Fitting an antibody to an AlpA family regulator

How does a binder grip a surface where greasy side chains, exposed backbone and charged groups sit side by side? Each calls for a different partner, and covering a polar group without replacing its bonds to water costs energy. That is the problem posed by this AlpA family transcriptional regulator from Thioalkalivibrio, and the binder here is an antibody Fv. Every structure and outcome below reflects a computer prediction, not a lab measurement.

The target: MYNDTDTATPERLLRLRDVLDRTSMSRSAWYALIQRGEAPAPVKVGAAARWPESAVDAWIRRQVES

The starting design: VH: QVQLVQSGAEVKKPGSSVKVSCKASGGSISTNAVSWVRQAPGQGLEWMGWIIALLDATNYAQKFQGRVIITADESSNTAYMELNSLKSEDTAVYYCAKLVQTPKKTGPYYDYEIKYIWGQGTMVTVSS VL: DIVLTQTPLSLPVSLGDQASISCRSSQSLLDSNGNNYLHWYLQKPGQSPKLLIYKASNRASGVPDRFSGSGSGTDFTLKISRVEAEDLGVYFCSQDFHDLYVTFGAGTKLELK

A model of the two together, with the target as the first chain:
């Protein structure tokens, strides 16, 4: 089981503002990446769009390593 | 598993409008892009536009700008494409398609595969 | 608009043959990160299109490994190592290099001799 064997790191949900700040992307650029399947899609929390921090950080890591 | 079911075939007169629905099951209509693509008889595919409803984001192909309206209704988990001022050249099968990101079986939880799920298509015939 | 030109438009084969389909773009589809925004679809008779290959060379989930994609920039190729009856239909290339536009090639009909 993933949770039983991995280092415990709490998952956080990020707002769009936090995502754009962390990735240095414009809103339109980020949405285009989502549309193409190249960036993580948001999850719905109530009426709000949120992004798992681990997904955003993984995306950043992939950009740095390319 | 995500499925997309579209509304039934329509016969329309020139100058009228059509609104095709695309209902999602097994996943949310709003959290990833839904695209609309058409195919005239014997011809290739033509992209019309996309929506990411949760982000209130839409984009239309320039050819259809001013004639097409793409919307979604979260409560019914349904996307819509409305095409106005119909001409005989608009006779086509209209498809919705949705991007789905699925976690990889053997990778970390945030690693995923990409899949595009297509609706069954809706024939719209524009004739006098 | 970016124009995609497919050749051939019709490709007669026998089962078991290797098949090769070309897609040429009027502009480069290669971005500064090394990604090629060229995708391949199969539309079987009476069915909606199905994604086969994304970003030039990546097989979509559930696609057999007899399908492979190659190429970069403006010239792309889809190969089928051993054609099976279920592979018959029309193959389209598509591009989404510019965020605002998707275009498709005219299609290549893979059919029995």
């Amino acid at each position: 089981m993933y949770n039983d064997t991995d280092t415990a790191t709490p998952e956080r949900l990020l707002r769009l503002r936090d995502v754009l700040d962390r990735t240095s992307m414009s809103r339109s650029a980020w949405y285009a990446l989502i549309q193409r399947g190249e960036a993580p899609a948001p999850v719905k929390v109530g009426a709000a769009a949120r992004w798992p921090e681990s997904a955003v950080d993984a995306w950043i890591r992939r950009q740095v390593e390319s | 598993q995500v499925q997309l079911v579209q509304s039934g075939a329509e016969v329309k007169k020139p100058g009228s409008s059509v609104k095709v629905s695309c209902k999602a099951s097994g996943g949310s209509i709003s959290t990833n892009a839904v695209s609309w693509v058409r195919q005239a008889p014997g011809q290739g595919l033509e992209w019309m536009g996309w929506i990411i409803a949760l982000l209130d984001a839409t984009n239309y192909a320039q050819k259809f700008q001013g004639r097409v309206i793409i919307t979604a209704d979260e409560s019914s988990n349904t996307a819509y494409m409305e095409l106005n001022s119909l001409k005989s050249e608009d006779t086509a099968v209209y498809y919705c398609a949705k991007l789905v990101q699925t976690p990889k079986k053997t990778g970390p939880y945030y690693d995923y595969e990409i899949k595009y799920i297509w609706g069954q298509g809706t024939m719209v015939t524009v004739s006098s | 608009d970016i124009v995609l030109t497919q050749t051939p438009l019709s490709l007669p084969v026998s089962l078991g043959d290797q098949a090769s389909i070309s897609c040429r773009s009027s502009q480069s589809l290669l971005d500064s990160n090394g990604n090629n925004y060229l995708h391949w679809y199969l539309q079987k008779p009476g069915q909606s299109p199905k994604l086969l290959i994304y970003k030039a060379s990546n097989r979509a989930s559930g696609v057999p490994d007899r399908f492979s994609g190659s190429g970069s920039g403006t010239d792309f190729t889809l190969k089928i190592s051993r054609v099976e009856a279920e592979d018959l239909g029309v193959y389209f290339c598509s591009q989404d290099f510019h965020d605002l536009y998707v275009t498709f090639g005219a299609g290549t009909k893979l059919e029995l001799k």

Numbering runs sequentially along each chain, not by an antibody convention. Binder residues are marked VH or VL, and unmarked residues belong to the target.

At the start, VH Leu54 and VH Leu55 in CDR-H2 cover a largely nonpolar patch around Pro42, while the VL loops meet Arg36 and Glu38. Each trial edits the working design, the best one so far, and is judged against it.

Predicted affinity for the first variant, VH N32E + VH L99R, goes down. VH Asn32 in CDR-H1 rests on Ala41, and VH Leu99 in CDR-H3 on Gly37. The variant has no reliable modelled pose, but neither partner offers a countercharge, so long charged side chains may be unwelcome here.

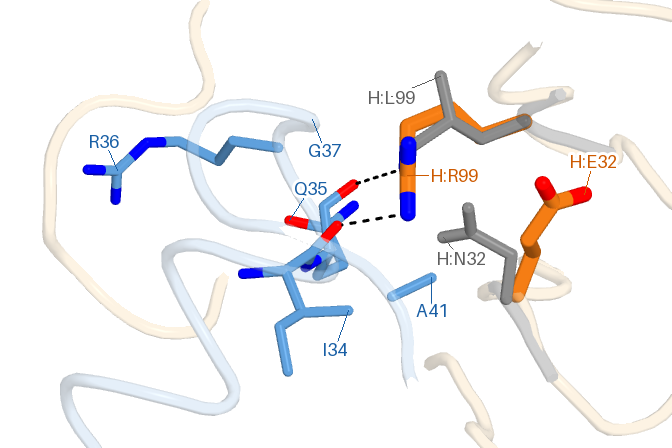
VH N32E + VH L99R near Gly37 and Ala41, with old side chains gray, new ones orange and target residues blue. Each close-up shows one of several predicted models, with close polar atoms joined by dashes; the text counts only contacts that most of the models share.

VH A33N + VH L54T + VH Y112T + VL F97Y is predicted to bind more loosely. VH Ala33 sits against Gln35 and VH Leu54 against Pro42, Lys44 and Ala49, while the two aromatics only graze the target. The new placement is uncertain, so lost leucine packing is just one possible cause.

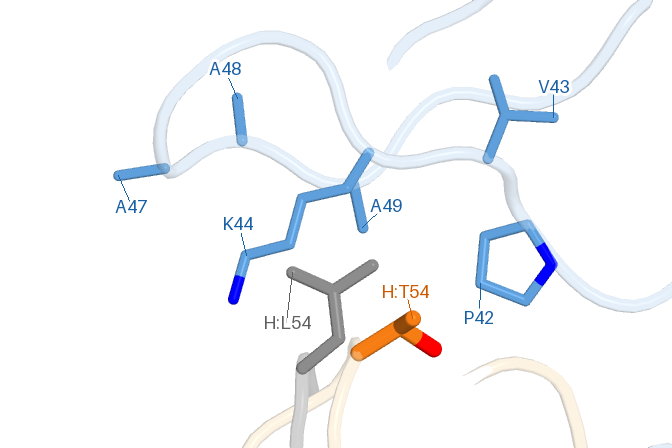
VH L54T beside Pro42, Lys44 and Ala49.

What VH L54V + VH L55V does to predicted binding is weaken it. VH Leu55 lies against Tyr31, Pro42 and Trp51, next to the surface VH Leu54 covers. No dependable pose emerges, but valine is also nonpolar, which suggests that length or shape matters at one or both positions.

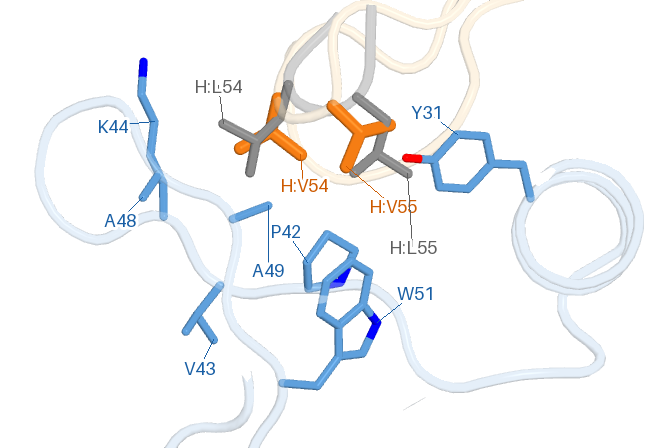
VH L54V + VH L55V facing Tyr31, Pro42, Lys44, Ala49 and Trp51.

With VH S35I + VH I52S + VH L55I + VL Y37I applied, binding is expected to be greatly reduced. VH Ser35 hardly reaches Gln35, but VH Ile52 packs against Ile34 and Gln35, and VL Tyr37 in CDR-L1 covers Arg36 and hydrogen bonds to Glu38. Counting VH Leu55, several established contacts are disturbed together, and the model cannot place the result with confidence.

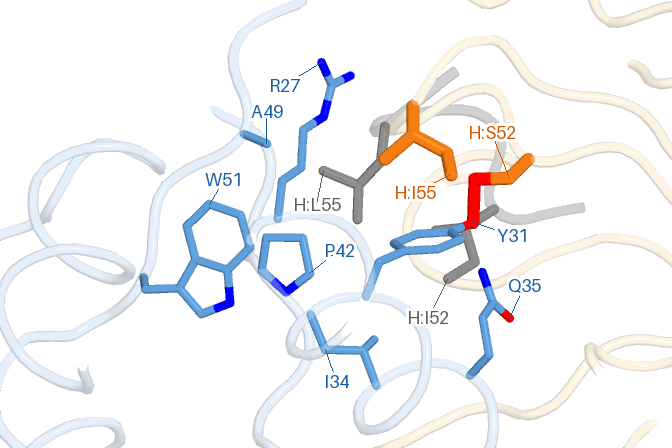
VH I52S + VH L55I near Tyr31, Ile34, Gln35 and Trp51.

Predicted affinity for VH A33N + VH I52L + VH Y110N + VH Y112R goes down sharply. The first two positions flank Gln35. In CDR-H3, VH Tyr110 lies on Ala55 and Ala58, and VH Tyr112 skims the loop around Pro40. Giving up both rings may remove useful packing, though there is no trustworthy pose to check.

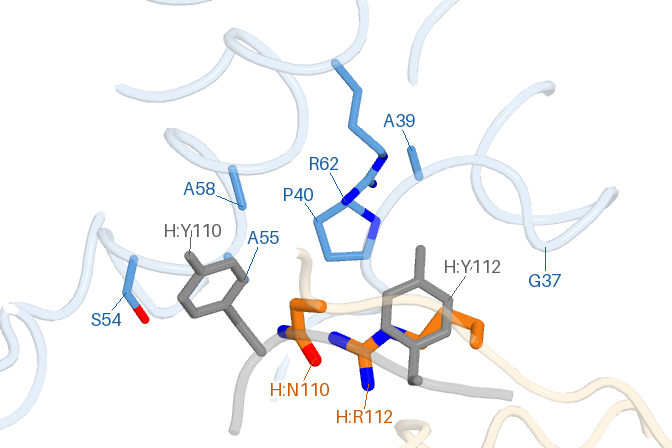
VH Y110N + VH Y112R near Pro40, Ala55, Ala58 and Arg62.

VL D31F + VL D96N is predicted to bind more tightly, and becomes the working design. VL position 31 makes no steady contact before or after, and VL Asn96 in CDR-L3 packs against Arg36 as the aspartate did. VH Leu99 loses its hold on Gly37. Both edits remove a negative charge, but the contacts do not explain the gain.

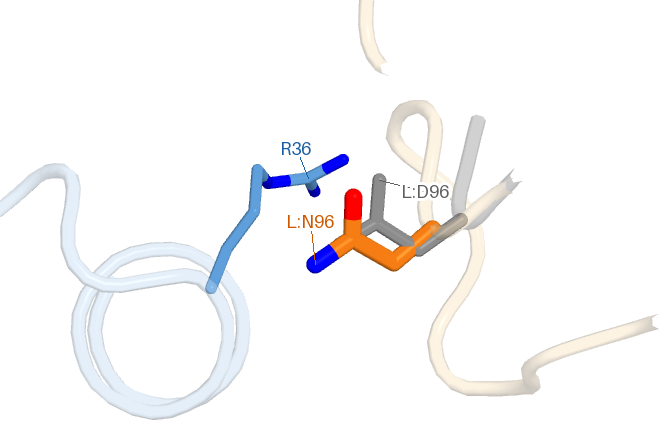
VL D96N next to Arg36.

What VH L55Y + VL D99E does to modelled binding is weaken it greatly. VH Tyr55 keeps the leucine's partners and adds Ile34 and Ala49. VL Asp99, by now only brushing Arg36, becomes a glutamate that hydrogen bonds to Ser28 and lies against Ala29 and Ala32. More contact evidently need not mean a better fit; the ring may crowd the patch, or the charge may be poorly placed.

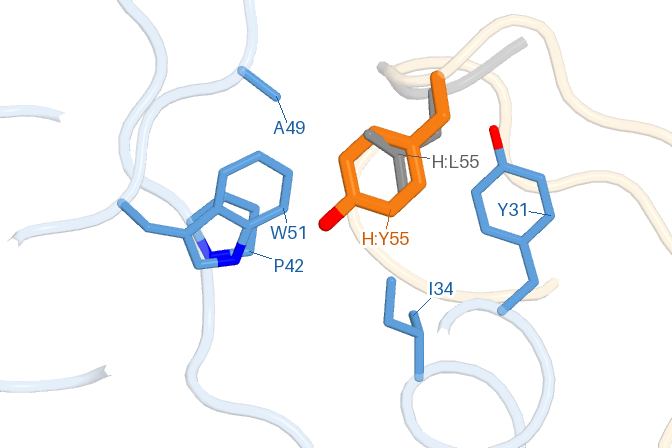
VH L55Y among Tyr31, Ile34, Pro42, Ala49 and Trp51.

With VH L55S + VL Y37L + VL K55E + VL L100F applied, predicted binding is much reduced. The pose is unresolved, but two hazards stand out. Serine offers little to the patch VH Leu55 fills, and VL Lys55 in CDR-L2, which forms a salt bridge with Glu38, takes on a repelling charge. The other edits alter packing on Arg36, Glu38 and Ala32.

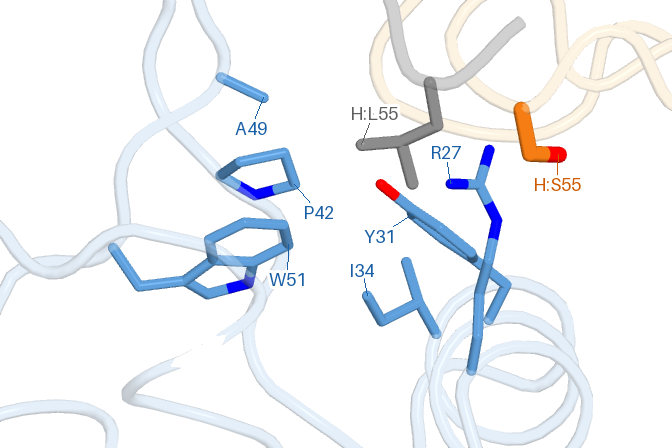
VH L55S facing Tyr31, Pro42 and Trp51.

Predicted affinity for VH Y116W + VL Y37P goes down. VH position 116 moves from no steady contact to a faint one with Gln35. VL Pro37 gives up the tyrosine's packing and its hydrogen bond to Glu38, and only grazes Arg36. VL Phe31 now reaches Leu33 and Arg36, apparently without making up the loss.

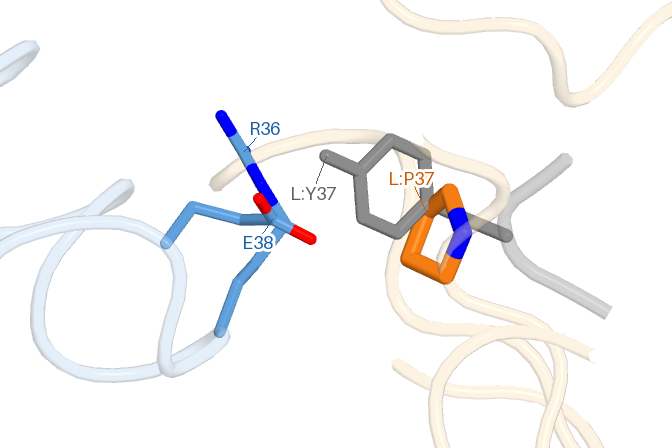
VL Y37P beside Arg36 and Glu38.

VH L54T + VL H98E is expected to bind more loosely. VH Thr54 keeps Lys44 but loses Pro42 and Ala49, and other contacts shift, with VH Ala33 leaving Gln35 and VH Leu55 gaining Ile34. VL position 98 has no steady contact in either form, so the shorter reach of threonine is the likelier cause.

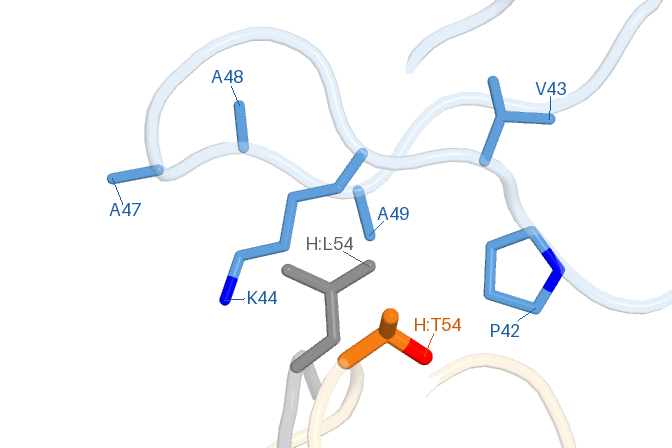
VH L54T near Pro42, Lys44 and Ala49.

What VH S30V + VH N32A + VH L55F + VH Y112I does to computed binding is weaken it severely. The original residues skim Lys44, rest on Ala41, fill the Trp51 patch and cover Pro40, respectively. Phenylalanine may fit VH position 55 poorly, but without a credible pose the blame cannot be divided.

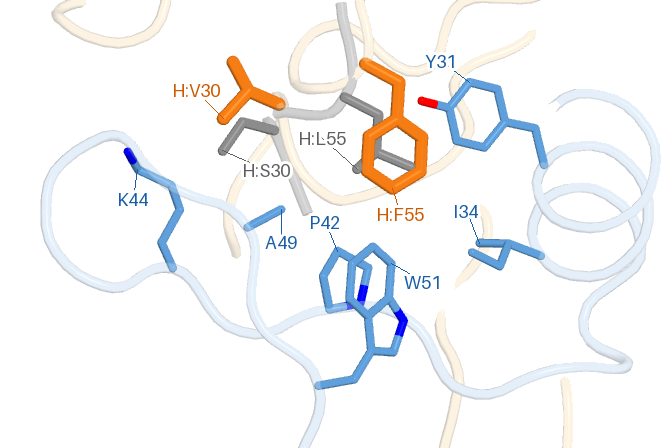
VH S30V + VH L55F near Tyr31, Pro42, Lys44 and Trp51.

With VH T31S + VL Y37L applied, predicted binding is enhanced, and both edits join the working design. VH Ser31, like the threonine, only brushes Ala41 and Pro42. VL Leu37 loses the hydrogen bond to Glu38 but, unlike proline, keeps the packing on Arg36 and Glu38, so packing may be this position's main job. Elsewhere, VH Pro103 gains Met1 and Tyr2, and VH Tyr110 gains Tyr2, while some packing on Lys44 and Gly37 goes. VL Y37L also appeared in a much weaker variant, a reminder that an edit shares its companions' result.

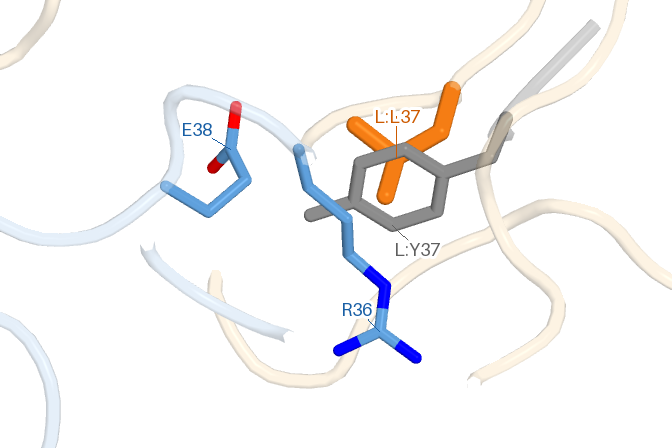
VL Y37L against Arg36 and Glu38.

Predicted affinity for VH L54S + VH L99A + VH Y109F + VL L37Q goes down steeply. Three leucines become smaller or polar, putting at risk the packing on the Pro42 patch, Gln35, Arg36 and Glu38. VH Tyr109, which lies against Arg62 and Glu65, loses its hydroxyl. No firm pose shows which change matters most.

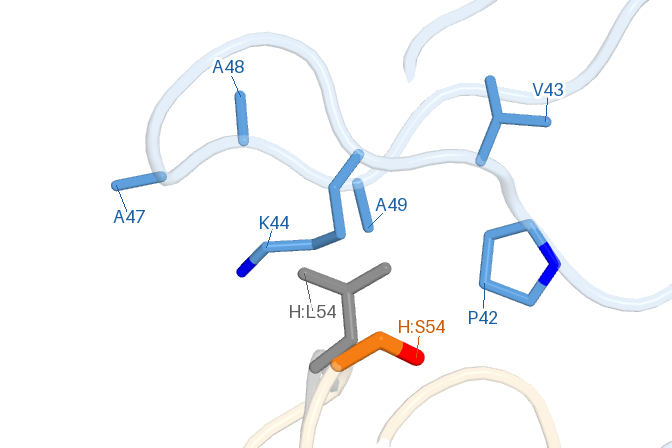
VH L54S near Pro42, Lys44 and Ala49.

VH P108H + VL F97D + VL L100G + VL Y101G is predicted to bind more tightly, and all four edits are kept. VH Pro108 scarcely meets the target's last helix, whereas VH His108 makes a backbone hydrogen bond with Arg61 and both packs against and hydrogen bonds to Glu65. VL Asp97 retains a backbone hydrogen bond with Arg36, and the glycines, like their predecessors, contribute little or no contact. VH Ser31 and VL Ser32 gain hydrogen bonds to Pro42 and Ser66, though VL Asn96 loses one to Arg36. The histidine, able to donate hydrogen bonds as proline cannot, is a plausible contributor but is never tested alone.

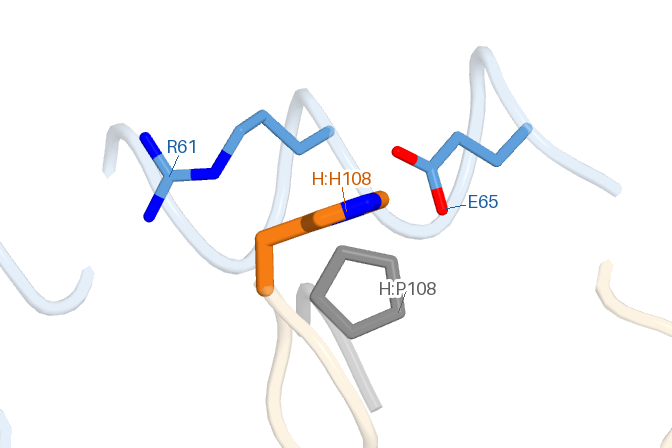
VH P108H beside Arg61 and Glu65.

What VH L55V + VH Y109L + VL N33I + VL G100K does to predicted binding is weaken it greatly. VH Val55 keeps Tyr31 and Trp51 and gains a backbone hydrogen bond with Arg27, but loses Pro42. VH Leu109 slips off Arg62, VL Ile33 forfeits the asparagine's hydrogen bonds with Glu38 and Arg62, and VL Lys100 finds no steady partner. The bond from VH His108 to Glu65 also goes, so the damage probably spans both nonpolar and polar contacts.

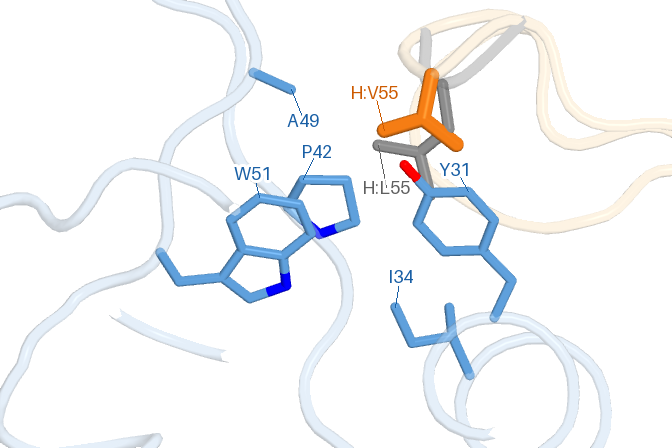
VH L55V near Tyr31, Pro42 and Trp51.

The best design overall carries VH T31S + VH P108H and VL D31F + VL Y37L + VL D96N + VL F97D + VL L100G + VL Y101G. It is predicted to bind far better than the start, with a confidently modelled interface.

The final design: VH: QVQLVQSGAEVKKPGSSVKVSCKASGGSISSNAVSWVRQAPGQGLEWMGWIIALLDATNYAQKFQGRVIITADESSNTAYMELNSLKSEDTAVYYCAKLVQTPKKTGHYYDYEIKYIWGQGTMVTVSS VL: DIVLTQTPLSLPVSLGDQASISCRSSQSLLFSNGNNLLHWYLQKPGQSPKLLIYKASNRASGVPDRFSGSGSGTDFTLKISRVEAEDLGVYFCSQNDHDGGVTFGAGTKLELK

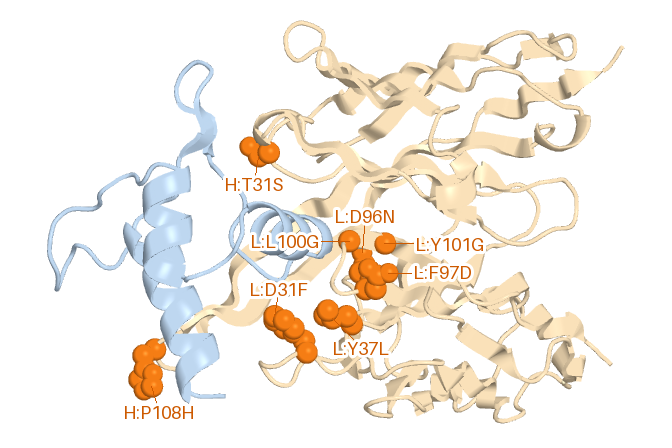
The final complex, with the target pale blue, the binder pale orange and side chains that differ from the start as orange spheres.

So what does this target want? The predictions favor leucines at VH 54 and 55 over Pro42, Ala49, Tyr31 and Trp51, with VH Ile52 alongside on Ile34 and Gln35. Every variant that replaces any of these fares worse, though none changes one alone. The favored design also has tyrosines at VH 109, 110 and 112 to cover Arg62, Ala58, Tyr2 and Pro40, and a leucine at VL 37 to pack on Arg36 and Glu38.

Around that packing, the predictions favor matched polar partners: VL Lys55, VL Asn33 and VL Asn35 for Glu38, VH Asp111 for Arg62, framework VH Glu74 for Lys44, VH His108 for Glu65, and VH Gln101 for the backbone from Gly37 to Ala41. They argue against shorter, beta-branched or aromatic stand-ins for the CDR-H2 leucines, proline at VL 37, stripping Glu38 of its partners, and trusting an edit simply because it touches more of the target.